A histidine set between two tyrosines is the most distinctive residue of the site explored here, on a DUF4365 domain-containing protein from Bacteroidota. Every structure and binding outcome below comes from computation, with nothing measured.

The target sequence, which may be one domain of the protein, is: MKPKYNYHYNMIKGRVAEAIIKELFQVNGYRVYDYGMERTLPQAIENGKNLKDEMAYRVRNMPDFLVQDIKSGVLNYVEVKYRVKGSFTLKDIENNPYETTCFIIVSKENIQWISFAELTEGKILPASNEKNIENNTKFHLKNELISEYKAYAKAFFEGVK

The starting design is a 63-residue minibinder: MTRRERRRAREARYFEDLFVIAGLYLAGPPRIAERLRAAFPGKTPDEAVDELFRQYDEWEARQ

Structure prediction before any mutation:
Amino acid sequence: MKPKYNYHYNMIKGRVAEAIIKELFQVNGYRVYDYGMERTLPQAIENGKNLKDEMAYRVRNMPDFLVQDIKSGVLNYVEVKYRVKGSFTLKDIENNPYETTCFIIVSKENIQWISFAELTEGKILPASNEKNIENNTKFHLKNELISEYKAYAKAFFEGVK
Amino acid sequence: MTRRERRRAREARYFEDLFVIAGLYLAGPPRIAERLRAAFPGKTPDEAVDELFRQYDEWEARQ
Repeated sequence: MKPKYNYHYNMIKGRVAEAIIKELFQVNGYRVYDYGMERTLPQAIENGKNLKDEMAYRVRNMPDFLVQDIKSGVLNYVEVKYRVKGSFTLKDIENNPYETTCFIIVSKENIQWISFAELTEGKILPASNEKNIENNTKFHLKNELISEYKAYAKAFFEGVK
Repeated sequence: MTRRERRRAREARYFEDLFVIAGLYLAGPPRIAERLRAAFPGKTPDEAVDELFRQYDEWEARQ
């Protein structure tokens, strides 16, 4: 990593985490749609006061991606978070209307998985290696590719905080 | 939001998108080199990263 760019990387670390996970799904044969596309939000559409509040609420919580299994056509919401430390719990998704979302938590040491349903059942991601993405029950991701993309995350995030 | 502010926001997103591609290239995914090269025709991926940050620094200084 070139040190002169560390400032720029700190500004985009969450976006890089999203891109790493998008590539991981793509190399595993999934189609990935960018769902939280602010450029497609109708800037010219003026909704009533209540509709504007609901639109802002839903836009604010839009998952990063829709991930599609090509064979079955099944779509899943996926949200990617970059995390330095701390647990991921139900509080982190308070008031989120996308109740079928799968959360993927990227750090420099690991890529972890937890679903919205698991969080509402009281499960958490502690600050440990528990709930590694290799153990996910929704997507078929090859272990060698998971290891490769963990290494890309480590290479990038070693230079950011 | 004024027209000038909207233009600045579009330009900032353009740079942010390319920074993400550049960051991935430097981290090592092999497919990203093609995306970076496509954004900067006639440059190697390393040259493209340097040019991107040069263009950004010039753009930022004019804001």

Mutations always refer to the binder. Each candidate is made from, and compared with, the parent sequence, meaning the best design so far. The starting design has no reliable placement on the target.

Problem: What do L24Y in helix 1 and G28E in the following loop do?

Solution: They are predicted to diminish binding. With an added aromatic ring and a charge in place of glycine, the binder still cannot be placed reliably, so no contacts explain the decline.

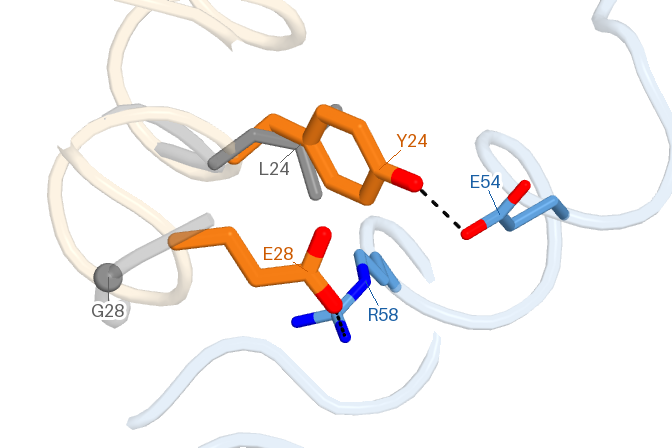
L24Y and G28E near target Glu54 and Arg58, with the old binder laid onto the new pose, old side chains gray, new ones orange and target residues blue. Only one of the repeated predictions is pictured each time, with dashes for its possible hydrogen bonds; the text follows the consensus of the predictions, so the two can differ.

Problem: How do D17V and A27P, both in helix 1, fare?

Solution: The pair is computed to be unfavorable. The pose remains uncertain. Proline can disrupt a helix, but that is only a possible cause here.

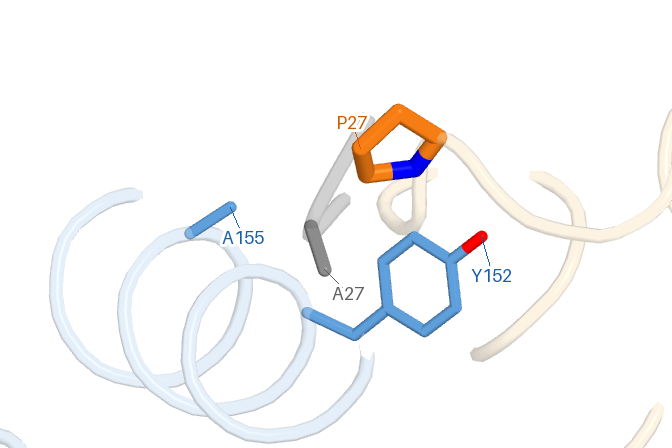
A27P near target Tyr152 and Ala155, with the old binder laid onto the new pose.

Problem: What follows from R13Y in helix 1 and F53Y in helix 3?

Solution: This candidate is a poorer predicted binder. The new tyrosines yield no dependable interface to interpret, and the starting design remains the parent sequence.

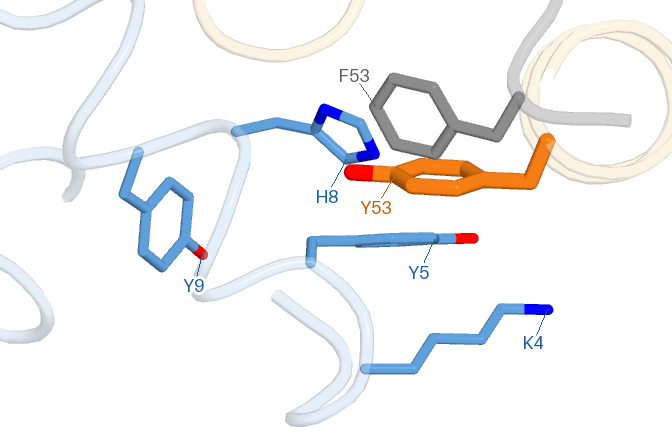
F53Y with target Lys4, Tyr5, His8 and Tyr9.

Problem: What happens with L26E in helix 1, P29M in the adjoining loop and Y56F in helix 3?

Solution: They are predicted to boost binding greatly, and a well-defined pose appears. Binder Glu26 rests against target Met1 and hydrogen bonds to target Tyr9, which a leucine side chain cannot do. Binder Met29, longer and more flexible than proline, reaches target Ile20, Glu23, Tyr149 and Tyr152, a patch whose rings and hydrocarbon probably suit it. Binder Phe56 lies against target Tyr5 and His8. No mutation can be credited separately, and all three carry forward.

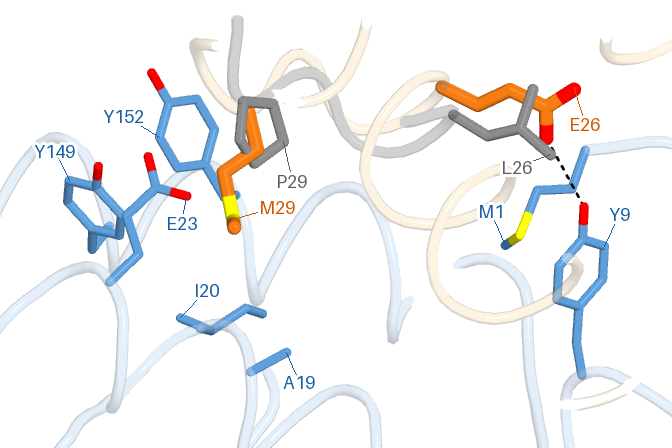
P29M and L26E with target Met1, Tyr9, Ile20, Glu23, Tyr149 and Tyr152.

Problem: What is the effect of G23L in helix 1 with M29L in the loop?

Solution: The combination is predicted to be strongly deleterious. Binder Leu29 keeps methionine's partners. Binder Gly23 only grazes target Tyr9 and Phe156, whereas leucine presses on both and on target Met1 and Ile12. Although polar contacts form elsewhere, binder Glu26 loses its hold on target Met1 and its hydrogen bond to Tyr9, suggesting that the added bulk displaces the helix.

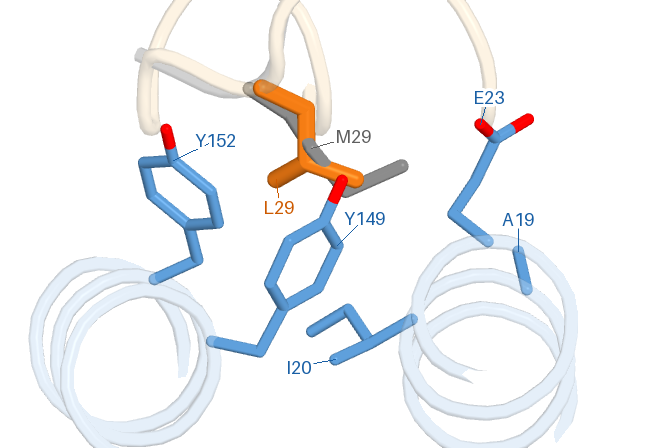
M29L with target Ile20, Glu23, Tyr149 and Tyr152.

Problem: How does the binder respond to D17A in helix 1 plus F53L and D57P in helix 3?

Solution: These mutations are predicted to diminish binding. Binder Asp17 and Asp57 give up their salt bridges to target Arg15 and Lys4, respectively, and the latter's hydrogen bond to target Tyr5 also goes. Binder Leu53 stays on target Tyr5 but trades Lys2 for Lys4. Lost charge pairing or a proline within a helix could be responsible.

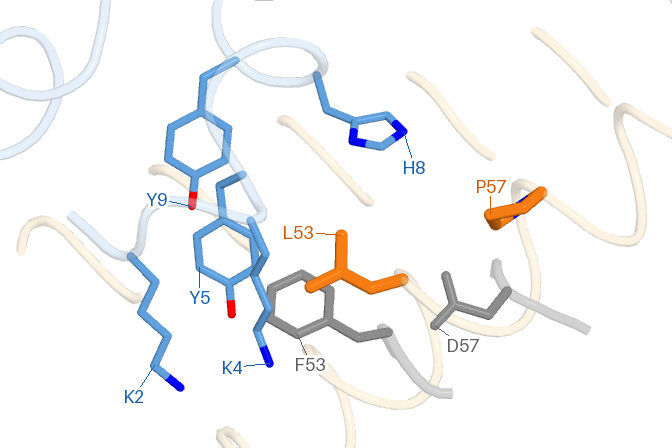
F53L and D57P with target Lys2, Lys4, Tyr5, His8 and Tyr9.

Problem: What comes of A22L in helix 1 and D57E in helix 3?

Solution: The result is a poorer predicted binder. Binder Leu22 only brushes target Tyr9, as alanine does. Binder Glu57 keeps the negative charge but loses aspartate's contacts with target Lys4 and Tyr5. The salt bridge from binder Asp50 to target Lys2 also disappears, though either mutation could underlie the decline.

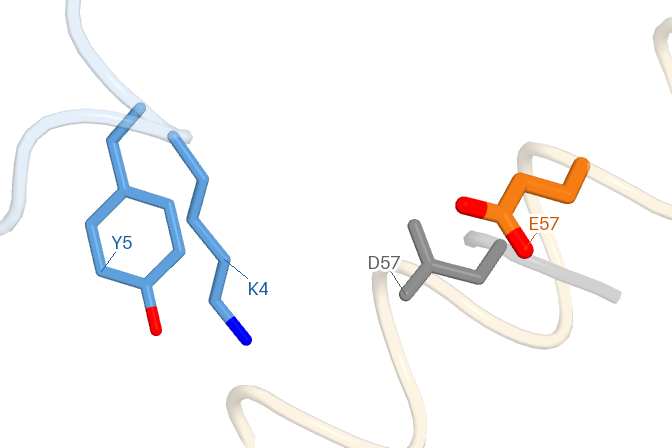
D57E with target Lys4 and Tyr5.

Problem: What does enlarging two helix 1 residues, through V20I and L24F, do?

Solution: It is computed to be highly unfavorable. Binder Ile20 retains target Ile12 and Arg15 but lets go of Val16. Binder Phe24 spreads beyond leucine's partner, target Ile20, onto target Val16 and Ala19. Meanwhile binder Met29 leaves target Ile20, and binder Glu26 loses its hydrogen bond. The larger side chains may prop the helix out of position.

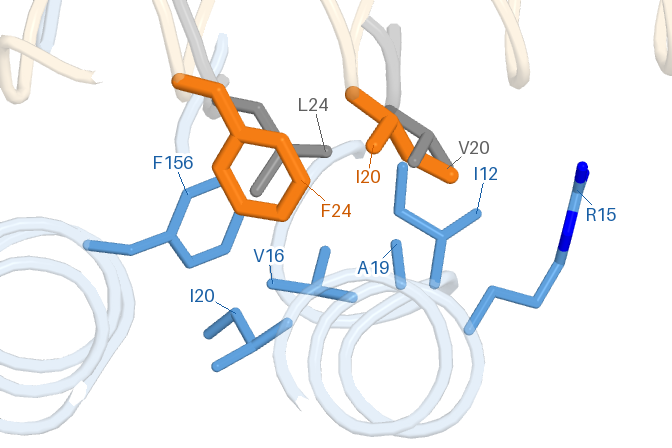
V20I and L24F with target Ile12, Arg15, Val16, Ala19 and Ile20.

Problem: How do L24F in helix 1, P30M in the loop and F53L in helix 3 fare?

Solution: They are predicted to diminish binding sharply. In the parent sequence, Leu24 meets target Ile20, Pro30 meets target Tyr152, and Phe53 meets target Lys2 and Tyr5. With all three replaced, no trustworthy pose remains from which to trace the cause.

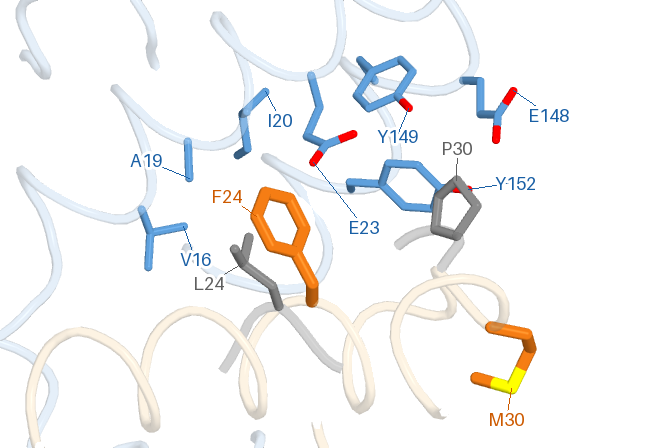
L24F and P30M with target Val16, Ala19, Ile20, Tyr149 and Tyr152.

Problem: What happens when M1K at the binder's N terminus accompanies D57E in helix 3?

Solution: This pair is predicted to be beneficial and enters the parent sequence. Neither new residue holds a lasting contact, whereas binder Met1 grazes target Glu46 and binder Asp57 engages target Lys4 and Tyr5. The gain may be indirect: binder Phe19 shifts from target Tyr5 and Tyr9 to Ile12, while binder Ala22 and Leu24 settle onto target Tyr9 and Ala19, respectively.

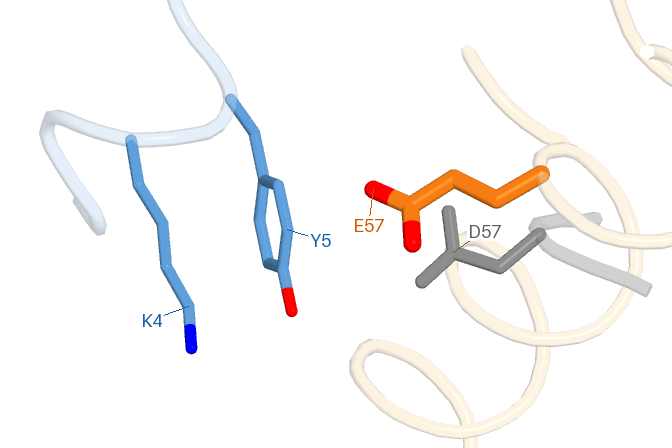
D57E beside target Lys4 and Tyr5.

Problem: What do A22V in helix 1 and K43L in a loop bring?

Solution: They are computed to be unfavorable. Binder position 43 has no stable target partner either way. Binder Val22 only skims target Tyr9, against which alanine sits well, and binder Phe19 loses target Ile12. Branched valine may fit this helical position less well.

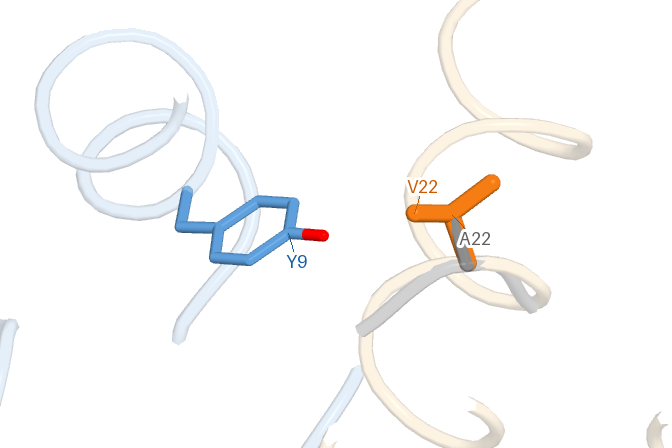
A22V with target Tyr9.

Problem: What is the outcome of G23V in helix 1 and F53W in helix 3?

Solution: The candidate is a much poorer predicted binder. Binder Val23 meets target Tyr9, Ile12 and Phe156, where glycine makes little contact, but binder Glu16 and Phe19 lose target Ile12. Binder Trp53 keeps target Tyr5 while giving up phenylalanine's other partners, His8 and Tyr9. Crowding at either position is plausible.

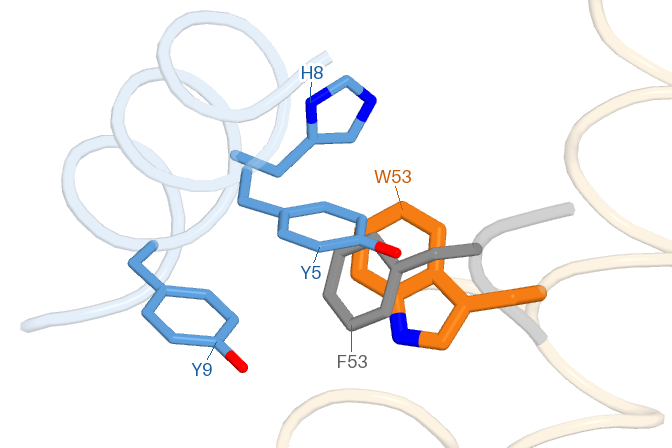
F53W with target Tyr5, His8 and Tyr9.

Problem: How does T2S near the N terminus combine with A9R and A22V in helix 1?

Solution: The set is predicted to be deleterious. Binder positions 2 and 9 lack persistent target contacts before and after. Valine at binder position 22 again loosens contact with target Tyr9, and binder Val49 and Asp50 lose contacts with target Tyr5. The repetition points toward A22V without isolating it.

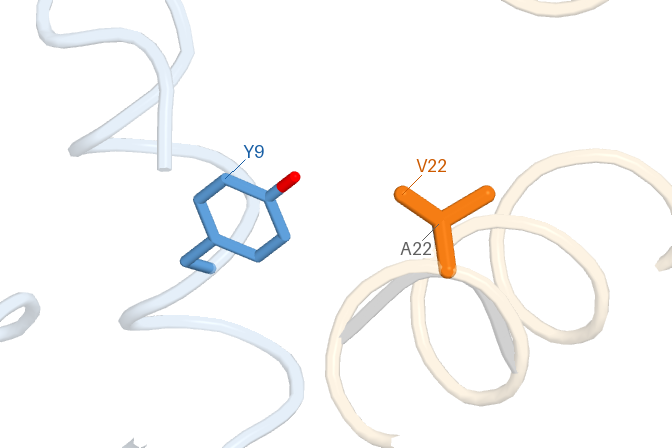
A22V beside target Tyr9.

Problem: What do F19T and E26D, both in helix 1, do?

Solution: They are predicted to boost binding, and both carry forward. Binder Thr19 keeps phenylalanine's contacts with target His8 and Ile12 and adds Tyr9. Binder Asp26 sheds glutamate's packing against target Met1 and Tyr9 but preserves the hydrogen bond to Tyr9. Binder Leu24 leaves target Ile20, while binder Glu57 and Glu60 now reach target His8. Smaller side chains may let both helices settle around this aromatic stretch.

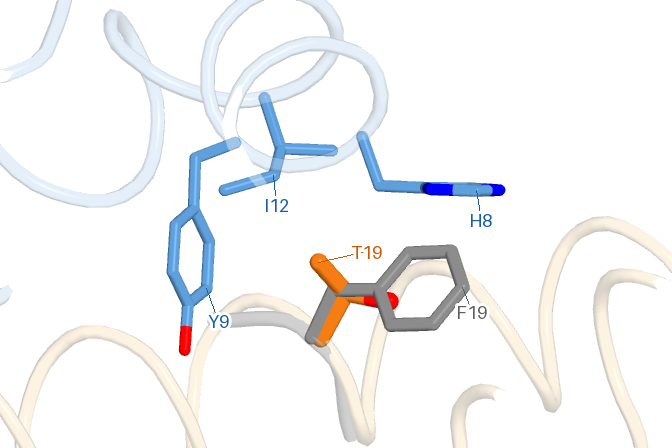
F19T with target His8, Tyr9 and Ile12.

Problem: What results from L24Y in helix 1 and F53W in helix 3?

Solution: They are computed to be very unfavorable. In the parent sequence, Leu24 rests on target Ala19 and Phe53 on target Tyr5, His8 and Tyr9. The candidate can no longer be placed with confidence, perhaps because the larger side chains lack room.

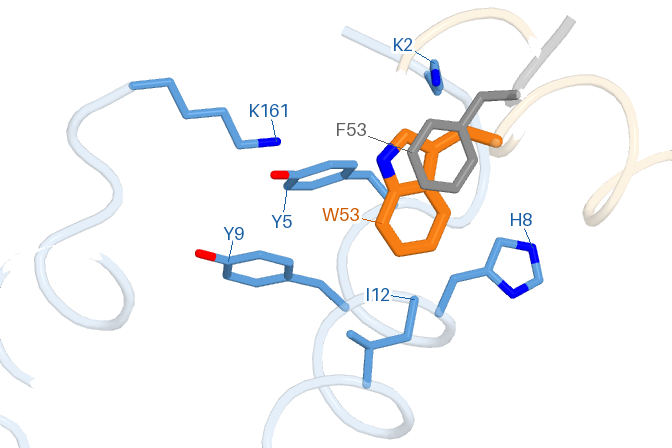
F53W with target Lys2, Tyr5, His8, Tyr9 and Ile12.

Problem: How do the helix 1 mutations D17N and L24F fare?

Solution: Together they make a far poorer predicted binder, with an uncertain pose. Asparagine removes the charge that pairs binder Asp17 with target Arg15, and phenylalanine adds bulk where binder Leu24 meets target Ala19. Either could contribute.

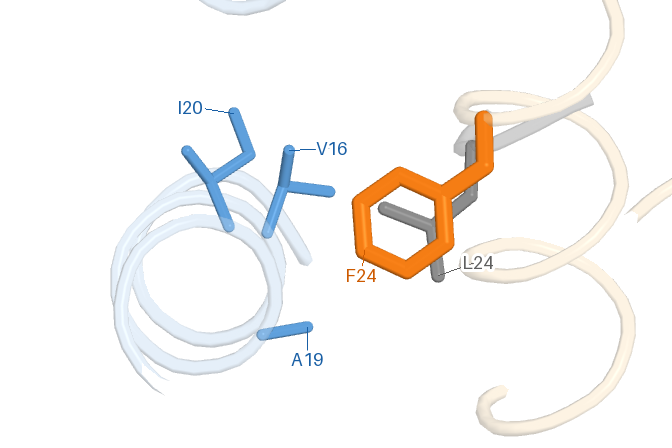
L24F with target Val16, Ala19 and Ile20.

Problem: What is the effect of A22E in helix 1 with D50G in helix 3?

Solution: It is predicted to be severely deleterious. Binder Glu22 exchanges alanine's contact with target Tyr9 for a salt bridge to target Lys2. Binder Gly50 loses aspartate's bridge to that lysine and its hydrogen bond to target Tyr5. Binder Thr19 and Asp26 also lose target Tyr9, so the relocated bridge apparently cannot make up for the disruption.

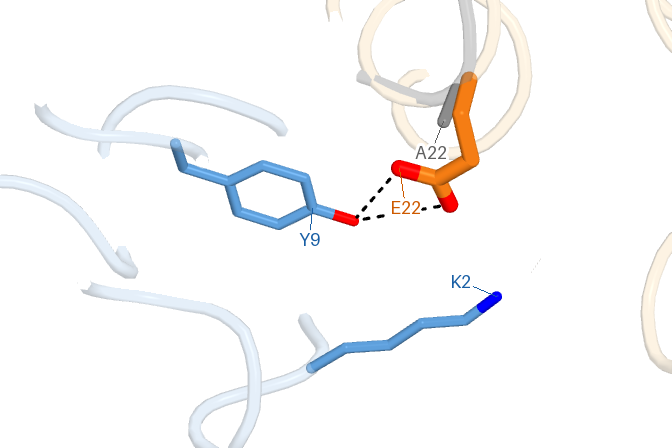
A22E with target Lys2 and Tyr9.

Problem: What happens with R13N and D26G in helix 1?

Solution: The pair is predicted to be roughly neutral, and the parent sequence stays. Binder Asn13 loses arginine's salt bridge to target Glu46. Binder Gly26 loses the hydrogen bond to target Tyr9 and merely brushes target Met1. The contacts do not explain why these losses cost so little.

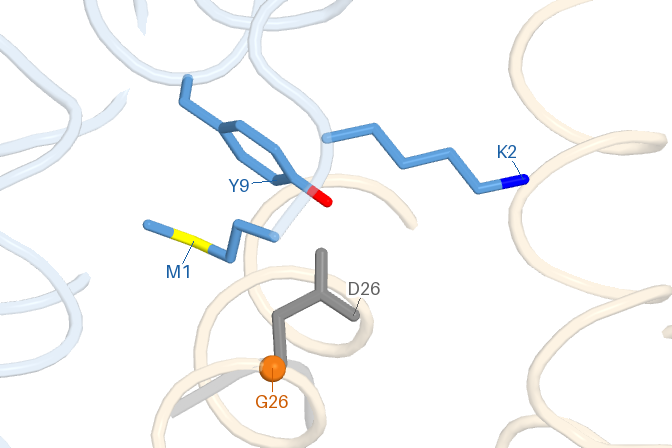
D26G with target Met1, Lys2 and Tyr9.

The best design overall is the candidate that introduces F19T and E26D. It is a far better predicted binder than the starting design, from which it differs by M1K, F19T, L26D, P29M, Y56F and D57E, and its interface is modelled with confidence.

Its sequence is: KTRRERRRAREARYFEDLTVIAGLYDAGMPRIAERLRAAFPGKTPDEAVDELFRQFEEWEARQ

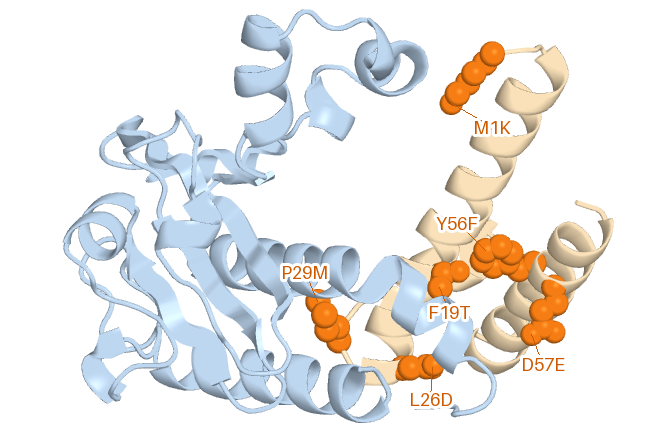
The whole final complex, with the target pale blue, the binder pale orange and side chains that differ from the start as orange spheres.

The predictions favor a binder whose helix 1 presents compact side chains. Binder Thr19, Val20, Ala22 and Leu24 cover the target helix from His8 to Ala19, with glycine retained at binder position 23. In the loop, Met29 and Pro30 offer nonpolar surface to target Tyr152. From helix 3, Phe53 lays its ring against target Tyr5, His8 and Tyr9, and Phe56 meets target His8.

Around this core, the favored design pairs binder Asp17 with target Arg15, binder Asp50 with target Lys2, and binder Arg31 with target Glu23. The polar contacts of binder Arg13 and Asp26 appear more dispensable.

The predictions disfavor candidates with larger residues at binder positions 22 or 23, an aromatic ring at 24, a replacement for Phe53, or no acid at 17 or 50. These patterns are inferred from combined mutations, but they suggest that a close fit serves this target better than extra bulk.